Substitutions in a minibinder against a SinR family protein

The target was a SinR family protein from the Parcubacteria group, possibly a single domain of it.

Target sequence: MTHLISYSLHRPGQEYSRLYKAIESISGTYWHHTTSAWLVETPLSAKQVYDLISPYALDANDEIVVFRLQGDWYGKINESDGLNWLHKRKFL

Starting binder sequence: SPPLPRKEQKLLKLFIIEAYFFIHENGASEEKKKILEKIMEKYAAKMSPKAREELQIVYEVLIAAYFN

A model of the two together, with the target as the first chain:
């Protein structure tokens, strides 16, 4: 299962080495050709992936979202128009 | 290469969110692919050339995952 991890980080990127290592450690099969989005192959759920990496989002304003492509998603989006938009969606 | 500014990281993330939910709500037909391309162009208009390169990469990932 391919997961798309997308984040926006408040601090300089060099402060997040533990986040990057956590993403790399999920399965060893990863792809990182953009500066803020990663692909990771894992049988885990989007929530499980999020829980493995979210402890390393060091700033209260950091946002991480995990999408299992053709599957579930999970993430933290700070109180913004994006979060309000998501709450209006019906995925049932 | 150096990371995108946080504003452009947010724009990329917002594109992914909008595109993902559009696909899941509407399906992956050729008609919907054209609409998704317009969504990408909306975000591209707010981005530097470097950010547009990353947007294009993510767009192609979504196309490969859902439209093939």
């Amino acid at each position: 299962m391919t997961h798309l991890i997308s984040y926006s980080l408040h601090r300089p990127g060099q402060e997040y080495s533990r986040l990057y290592k956590a993403i790399e450690s999920i399965s060893g099969t990863y792809w990182h050709h953009t500066t803020s989005a990663w692909l990771v192959e894992t049988p885990l759920s989007a929530k499980q992936v999020y829980d493995l990496i979210s402890p390393y989002a060091l700033d209260a304003n950091d946002e991480i979202v995990v999408f299992r492509l053709q599957g579930d998603w999970y993430g933290k989006i700070n109180e913004s128009d994006g979060l309000n938009w998501l709450h209006k969606r019906k995925f049932l | 290469s150096p990371p995108l500014p946080r504003k452009e990281q947010k724009l990329l993330k917002l594109f992914i969110i909008e595109a993902y939910f559009f696909i899941h709500e509407n399906g992956a037909s050729e008609e919907k692919k054209k609409i998704l391309e317009k969504i990408m162009e909306k975000y591209a208009a707010k981005m530097s050339p470097k950010a547009r390169e990353e947007l294009q990469i993510v767009y192609e990932v979504l196309i490969a995952a859902y439209f093939n």

All structures and binding outcomes here were predicted by computer, and none was measured.

For the mutant with glutamine 9 to leucine and glutamate 25 to methionine, predicted binding was worse than for the starting design, the first reference. Binder Gln9 had lain against target Ser8 and Ser36 and hydrogen bonded to the Leu9 backbone, whereas binder Glu25 only grazed the target. The mutant could not be placed reliably, but leucine's inability to form that bond was a plausible cause.

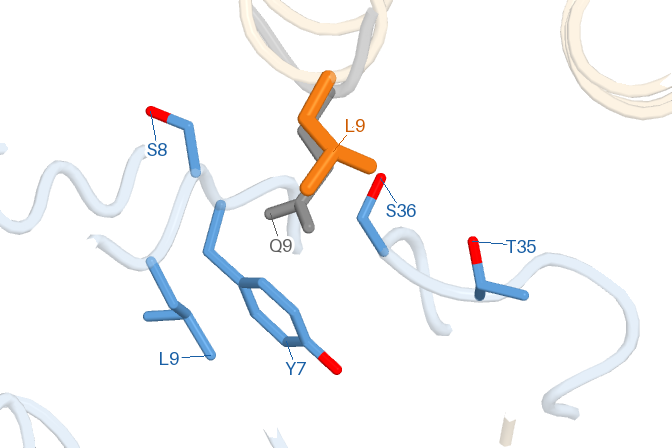
Glutamine 9 to leucine near target Ser8, Leu9 and Ser36, with the old side chain gray, the new one orange and target residues blue. Here and below, any dashes link polar atoms that lie close in one sampled model; the text goes by what most predictions agree on, which may be fewer bonds.

When the binder took on tyrosine 20 to histidine and alanine 65 to leucine, its predicted engagement was severely impaired. Binder Tyr20 had touched target Phe67 and Trp73 and bonded to nearby backbone, while binder Ala65 sat against target Leu69. No dependable structure emerged to distinguish lost tyrosine contacts from crowding by leucine.

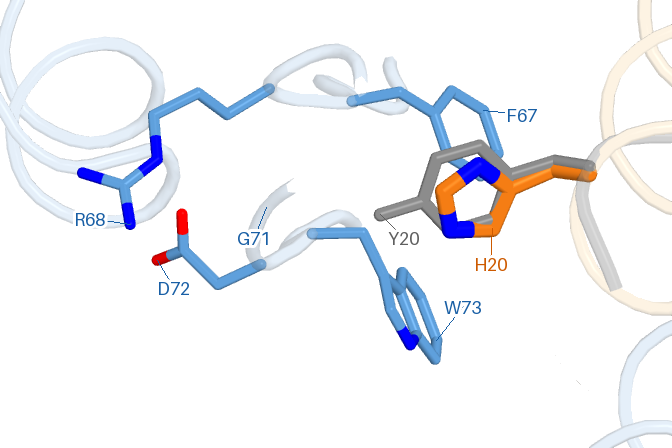
Tyrosine 20 to histidine, with target Phe67, Arg68 and Trp73.

Once the binder acquired glutamate 18 to asparagine and tyrosine 20 to glutamine, the complex was predicted to be about as stable as before, and the reference stayed. Binder position 18 made no lasting contact in either form. Gln20 kept only target Phe67, suggesting that the tyrosine's hydrogen bonds were dispensable.

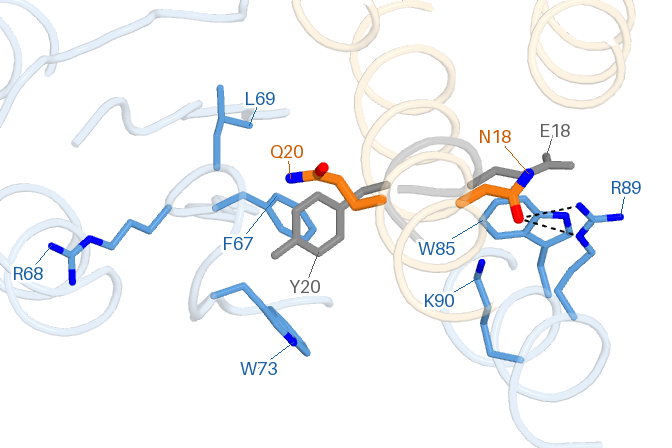
Tyrosine 20 to glutamine and glutamate 18 to asparagine, with target Phe67, Trp73 and Arg89.

With glutamine 9 to phenylalanine and tyrosine 66 to glutamate, the modelled complex seemed far more loosely bound, and its geometry was uncertain. Phenylalanine could not supply the hydrogen bond of binder Gln9. Glutamate was probably also a poor replacement for binder Tyr66, which had rested on target Leu69 and Gln70 and bonded to the latter's backbone.

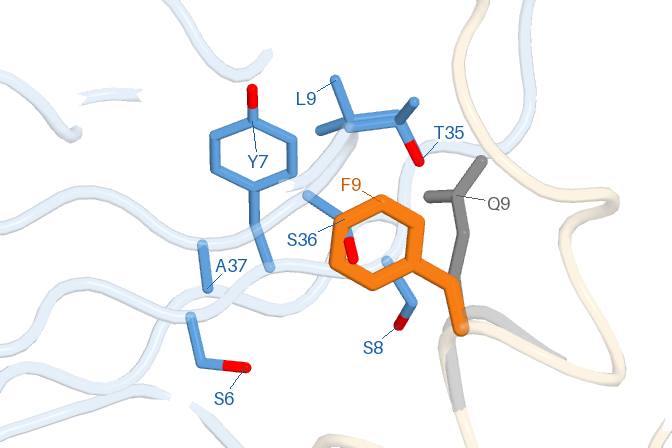
Glutamine 9 to phenylalanine, with target Ser8, Leu9 and Ser36.

The predicted effect of proline 2 to valine and leucine 62 to alanine on binding was negative. Binder position 2 still only brushed target Thr35. Binder Ala62 met target Leu4 and binder Arg6 gained a hydrogen bond to target His10, but binder Ala65 lost target Leu69. Poorer packing along the third helix may have outweighed the gains.

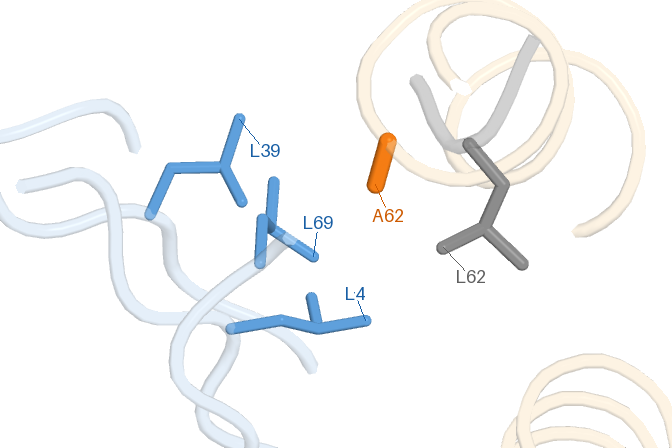
Leucine 62 to alanine, with target Leu4, Leu39 and Leu69.

With phenylalanine 21 to tyrosine and glutamate 25 to arginine in place, computed binding was about the same as for the reference. Binder Tyr21 exchanged target Trp73 for Trp85, Arg89 and Phe91, hydrogen bonding to Arg89, which binder Arg25 scarcely reached. The added contacts brought no clear benefit, and neither substitution was kept.

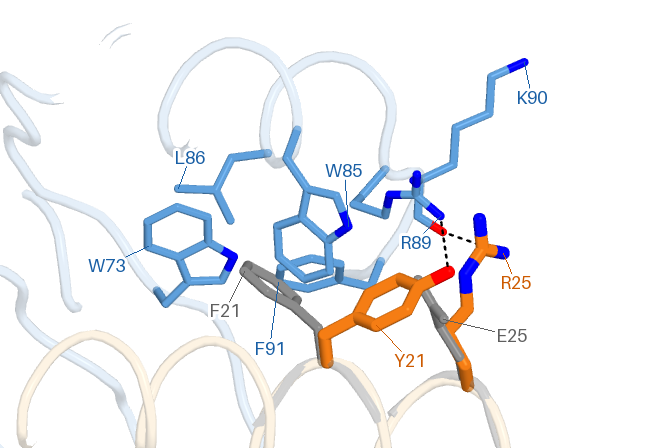
Phenylalanine 21 to tyrosine and glutamate 25 to arginine, with target Trp73, Trp85, Arg89 and Phe91.

For the arginine 6 to glutamate mutant, the interface was predicted to bind better, and this became the reference. Early in the binder's first helix, Glu6 still lay against target Leu9 and His10 and now hydrogen bonded to the histidine, while binder Lys10 reached target Ser8. Arginine had formed a His10 bond in mutants that did not improve, so the carboxylate may simply have been the better partner.

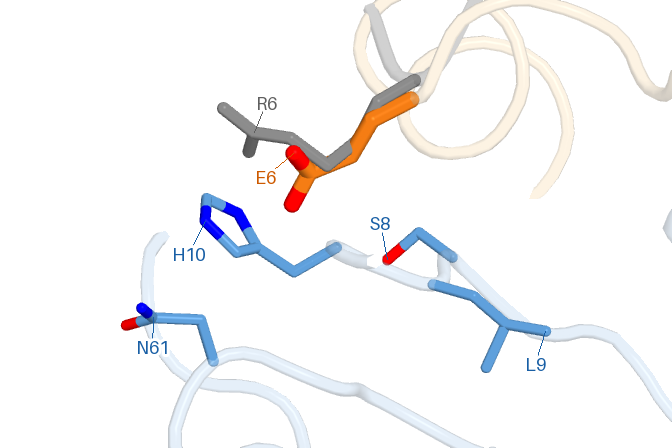
Arginine 6 to glutamate, with target Ser8, Leu9 and His10.

When the binder took on leucine 4 to isoleucine and phenylalanine 21 to leucine, its predicted engagement was enhanced, and both were carried forward. In the binder's opening loop, Ile4 kept the backbone hydrogen bond to target Thr35 and also nestled against that residue, as did binder Gln9. Binder Leu21 gave up target Trp73 and Phe91, so the gain more likely arose around Thr35, though neither substitution was tested alone.

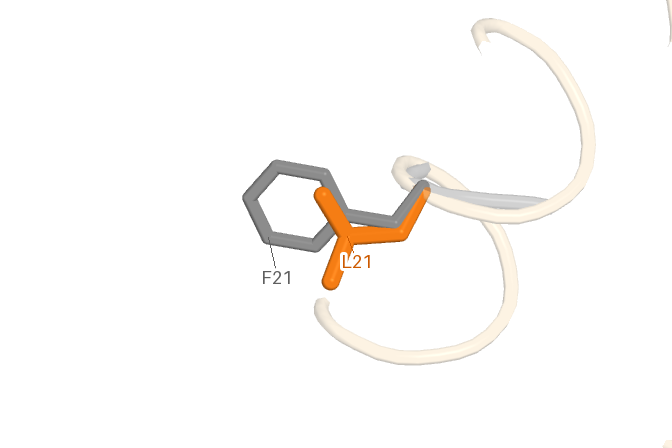
Phenylalanine 21 to leucine, with no target residue near enough to draw.

Once the binder acquired lysine 10 to glutamine and isoleucine 16 to threonine, the modelled complex was much less stable. Binder Gln10 hardly reached target Ser8, and binder Val61 lost target Trp31. Binder Thr16 retained target Leu4 and Phe67, but a hydroxyl against those nonpolar side chains may have been costly.

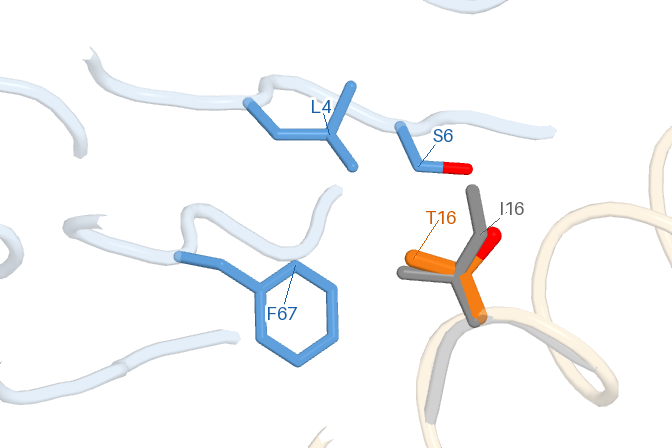
Isoleucine 16 to threonine, with target Leu4, Ser6 and Phe67.

With glutamate 6 to isoleucine and alanine 65 to leucine, the predicted complex seemed much more loosely bound. Binder Ile6 touched target Ser8, Leu9 and His10 but lacked the hydrogen bond to the histidine. Binder Leu65 still met target Leu69, yet it had now appeared in two large losses, so its bulk may have contributed.

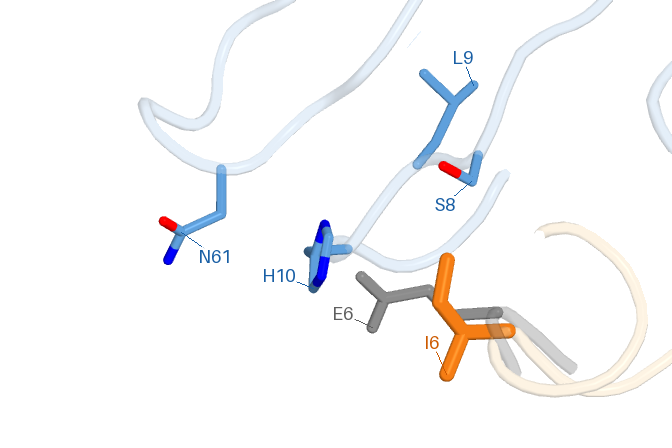
Glutamate 6 to isoleucine, with target Ser8, Leu9 and His10.

The computed effect of lysine 13 to methionine on binding was neutral, and lysine was retained. Binder Met13 stayed against target Tyr7, Glu63 and Val65 without the salt bridge to Glu63. Binder Lys10 left target Ser8 and took over that bridge, perhaps compensating.

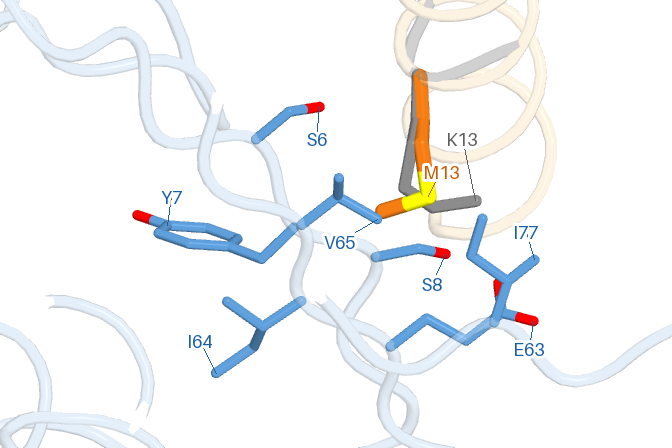
Lysine 13 to methionine, with target Tyr7, Glu63 and Val65.

With tyrosine 20 to isoleucine and leucine 21 to phenylalanine in place, predicted binding was stronger than for the reference, which this mutant replaced. Binder Ile20 dropped a hydrogen bond to the target Arg68 backbone and lay against target Phe67 and Phe91. The restored binder Phe21 settled among target Phe67, Trp73, Trp85, Leu86, Arg89 and Phe91. It had reached much less of this largely aromatic patch beside Tyr20, suggesting that the smaller neighbour let the ring fit more fully.

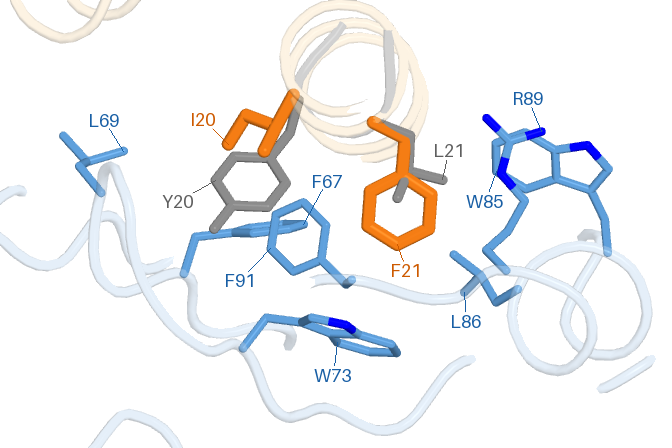
Tyrosine 20 to isoleucine and leucine 21 to phenylalanine, with target Phe67, Trp73, Trp85 and Phe91.

For the glutamine 9 to tyrosine mutant, predicted binding was far worse, with no trustworthy placement. Binder Gln9 had fitted among target Ser8, Thr35 and Ser36 while bonding to the Leu9 backbone. This lone substitution showed that the position mattered, probably because a rigid ring could not reproduce that polar fit.

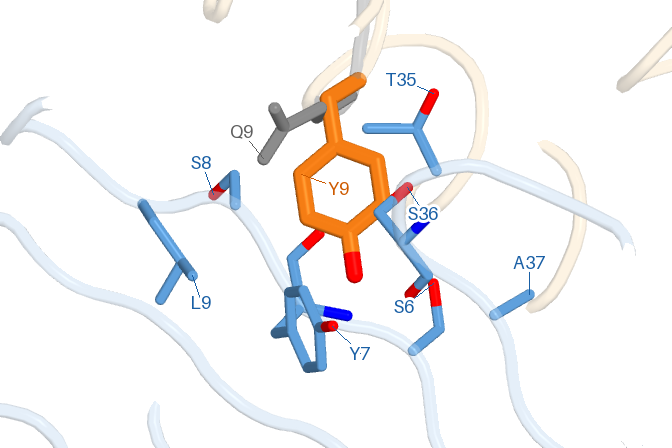
Glutamine 9 to tyrosine, with target Ser8, Leu9, Thr35 and Ser36.

When the binder took on isoleucine 20 to threonine and phenylalanine 21 to tryptophan, its predicted engagement was greatly impaired. The new contacts could not be established. Threonine may have been too polar for target Phe67 and Phe91, or tryptophan too large for the space phenylalanine had filled.

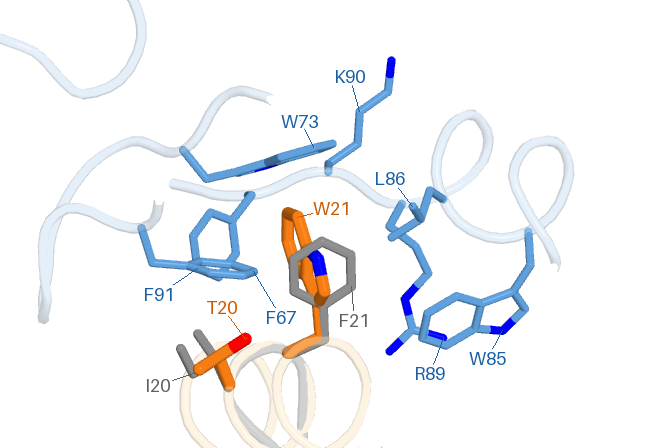
Isoleucine 20 to threonine and phenylalanine 21 to tryptophan, with target Phe67, Trp73, Trp85 and Phe91.

Once the binder acquired glutamate 6 to aspartate and leucine 62 to glycine, the complex was predicted to be far less stable, and its arrangement was unresolved. The shorter acid may have fallen short of target His10. Binder Leu62 had only skimmed target Leu4 and Leu69, but glycine could have destabilized the third helix.

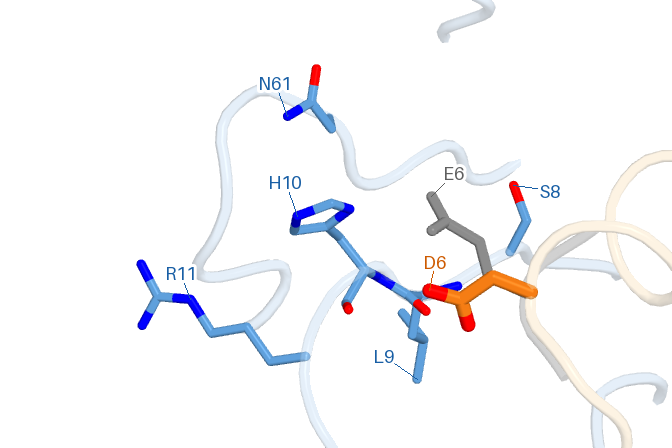
Glutamate 6 to aspartate, with target Leu9, His10 and Arg11.

With phenylalanine 21 to alanine and valine 58 to phenylalanine, the modelled complex seemed far more loosely bound. Binder Ala21 held none of the aromatic patch, and binder Gln9 lost target Thr35. Binder Phe58 made fuller contact with target Thr34 and Ala37 than valine had, which either failed to compensate or added strain.

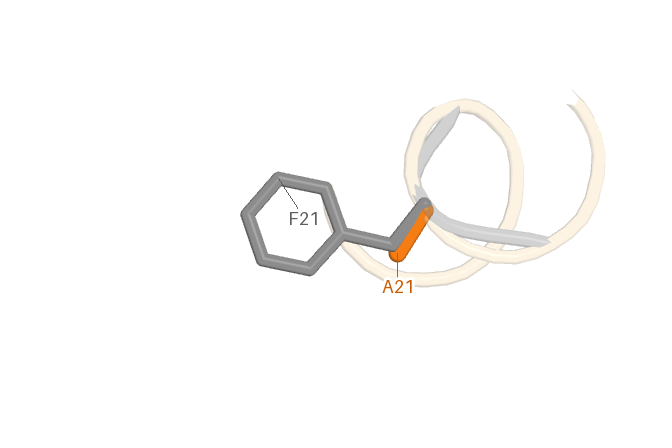
Phenylalanine 21 to alanine, with no target residue near enough to draw.

The predicted effect of isoleucine 17 to phenylalanine on binding was strongly negative. Binder Phe17 kept target Val65, Phe67 and Leu86 and added Trp73 and Ile77, yet binder Ile4 and Gln9 both lost their packing against target Thr35. The larger side chain may have shifted the helix, gaining local contacts at the expense of distant ones.

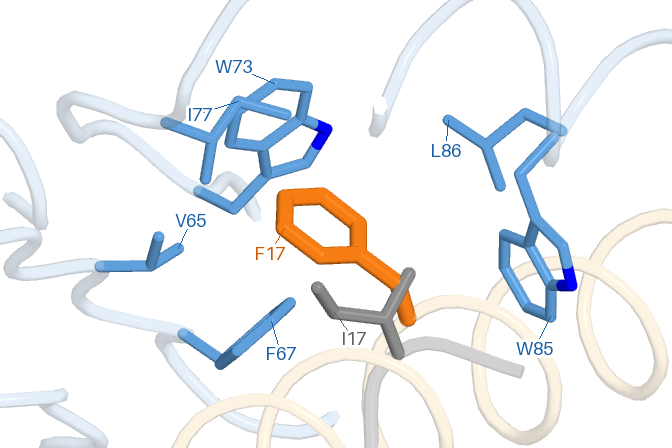
Isoleucine 17 to phenylalanine, with target Val65, Phe67, Trp73, Ile77 and Leu86.

With glutamine 9 to lysine and phenylalanine 21 to arginine in place, computed binding was much weaker than for the reference. Binder Lys9 kept only target Ser36, and binder Arg21 only target Trp85. The hydrogen bonds from binder Ile4 to target Thr35 and from binder Glu6 to target His10 also disappeared, although Glu6 found the target Leu9 backbone. Long, positively charged side chains appeared to fit these sites poorly.

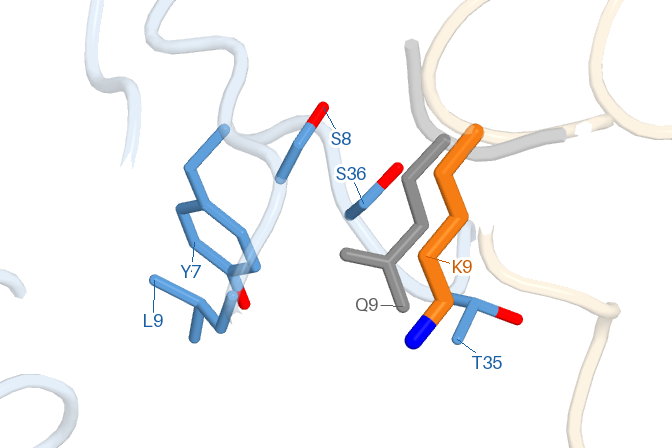
Glutamine 9 to lysine, with target Ser8, Leu9, Thr35 and Ser36.

The best design carried leucine 4 to isoleucine, arginine 6 to glutamate and tyrosine 20 to isoleucine, with Phe21 restored. It was predicted to bind far better than the starting design, and its interface was modelled with confidence.

Final binder sequence: SPPIPEKEQKLLKLFIIEAIFFIHENGASEEKKKILEKIMEKYAAKMSPKAREELQIVYEVLIAAYFN

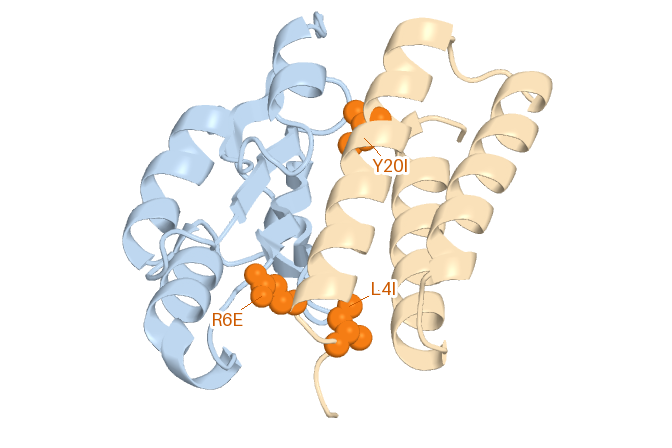
The whole final complex, with the target pale blue, the binder pale orange and the side chains that differ from the start as orange spheres.

The predictions favored a binder whose first helix joined a polar site on the target to a hydrophobic one. At the polar end, they favored binder Glu6 at target His10, binder Gln9 at the target Leu9 backbone, and Ile4 in the preceding loop against target Thr35. Binder position 13 accepted lysine or methionine, with a lysine pairing with target Glu63 in both cases. At the hydrophobic end, they favored isoleucines at binder positions 16, 17 and 20 around target Phe67, with binder Phe21 among target Trp73, Trp85 and Phe91. The third helix added binder Glu54 at target Thr35 and binder Val61 at target Leu39, neither of them varied, and binder Ala65 and Tyr66 at target Leu69 and Gln70.

The clearest things to avoid were tyrosine at binder position 9 and phenylalanine at 17. Paired substitutions argued, less decisively, against the other replacements tried for Gln9, isoleucine or aspartate at 6, threonine at 16 or 20, alanine, arginine or tryptophan at 21, small residues at 62, leucine at 65 and glutamate at 66. Overall, the predictions favored side chains sized to keep both ends of the first helix seated.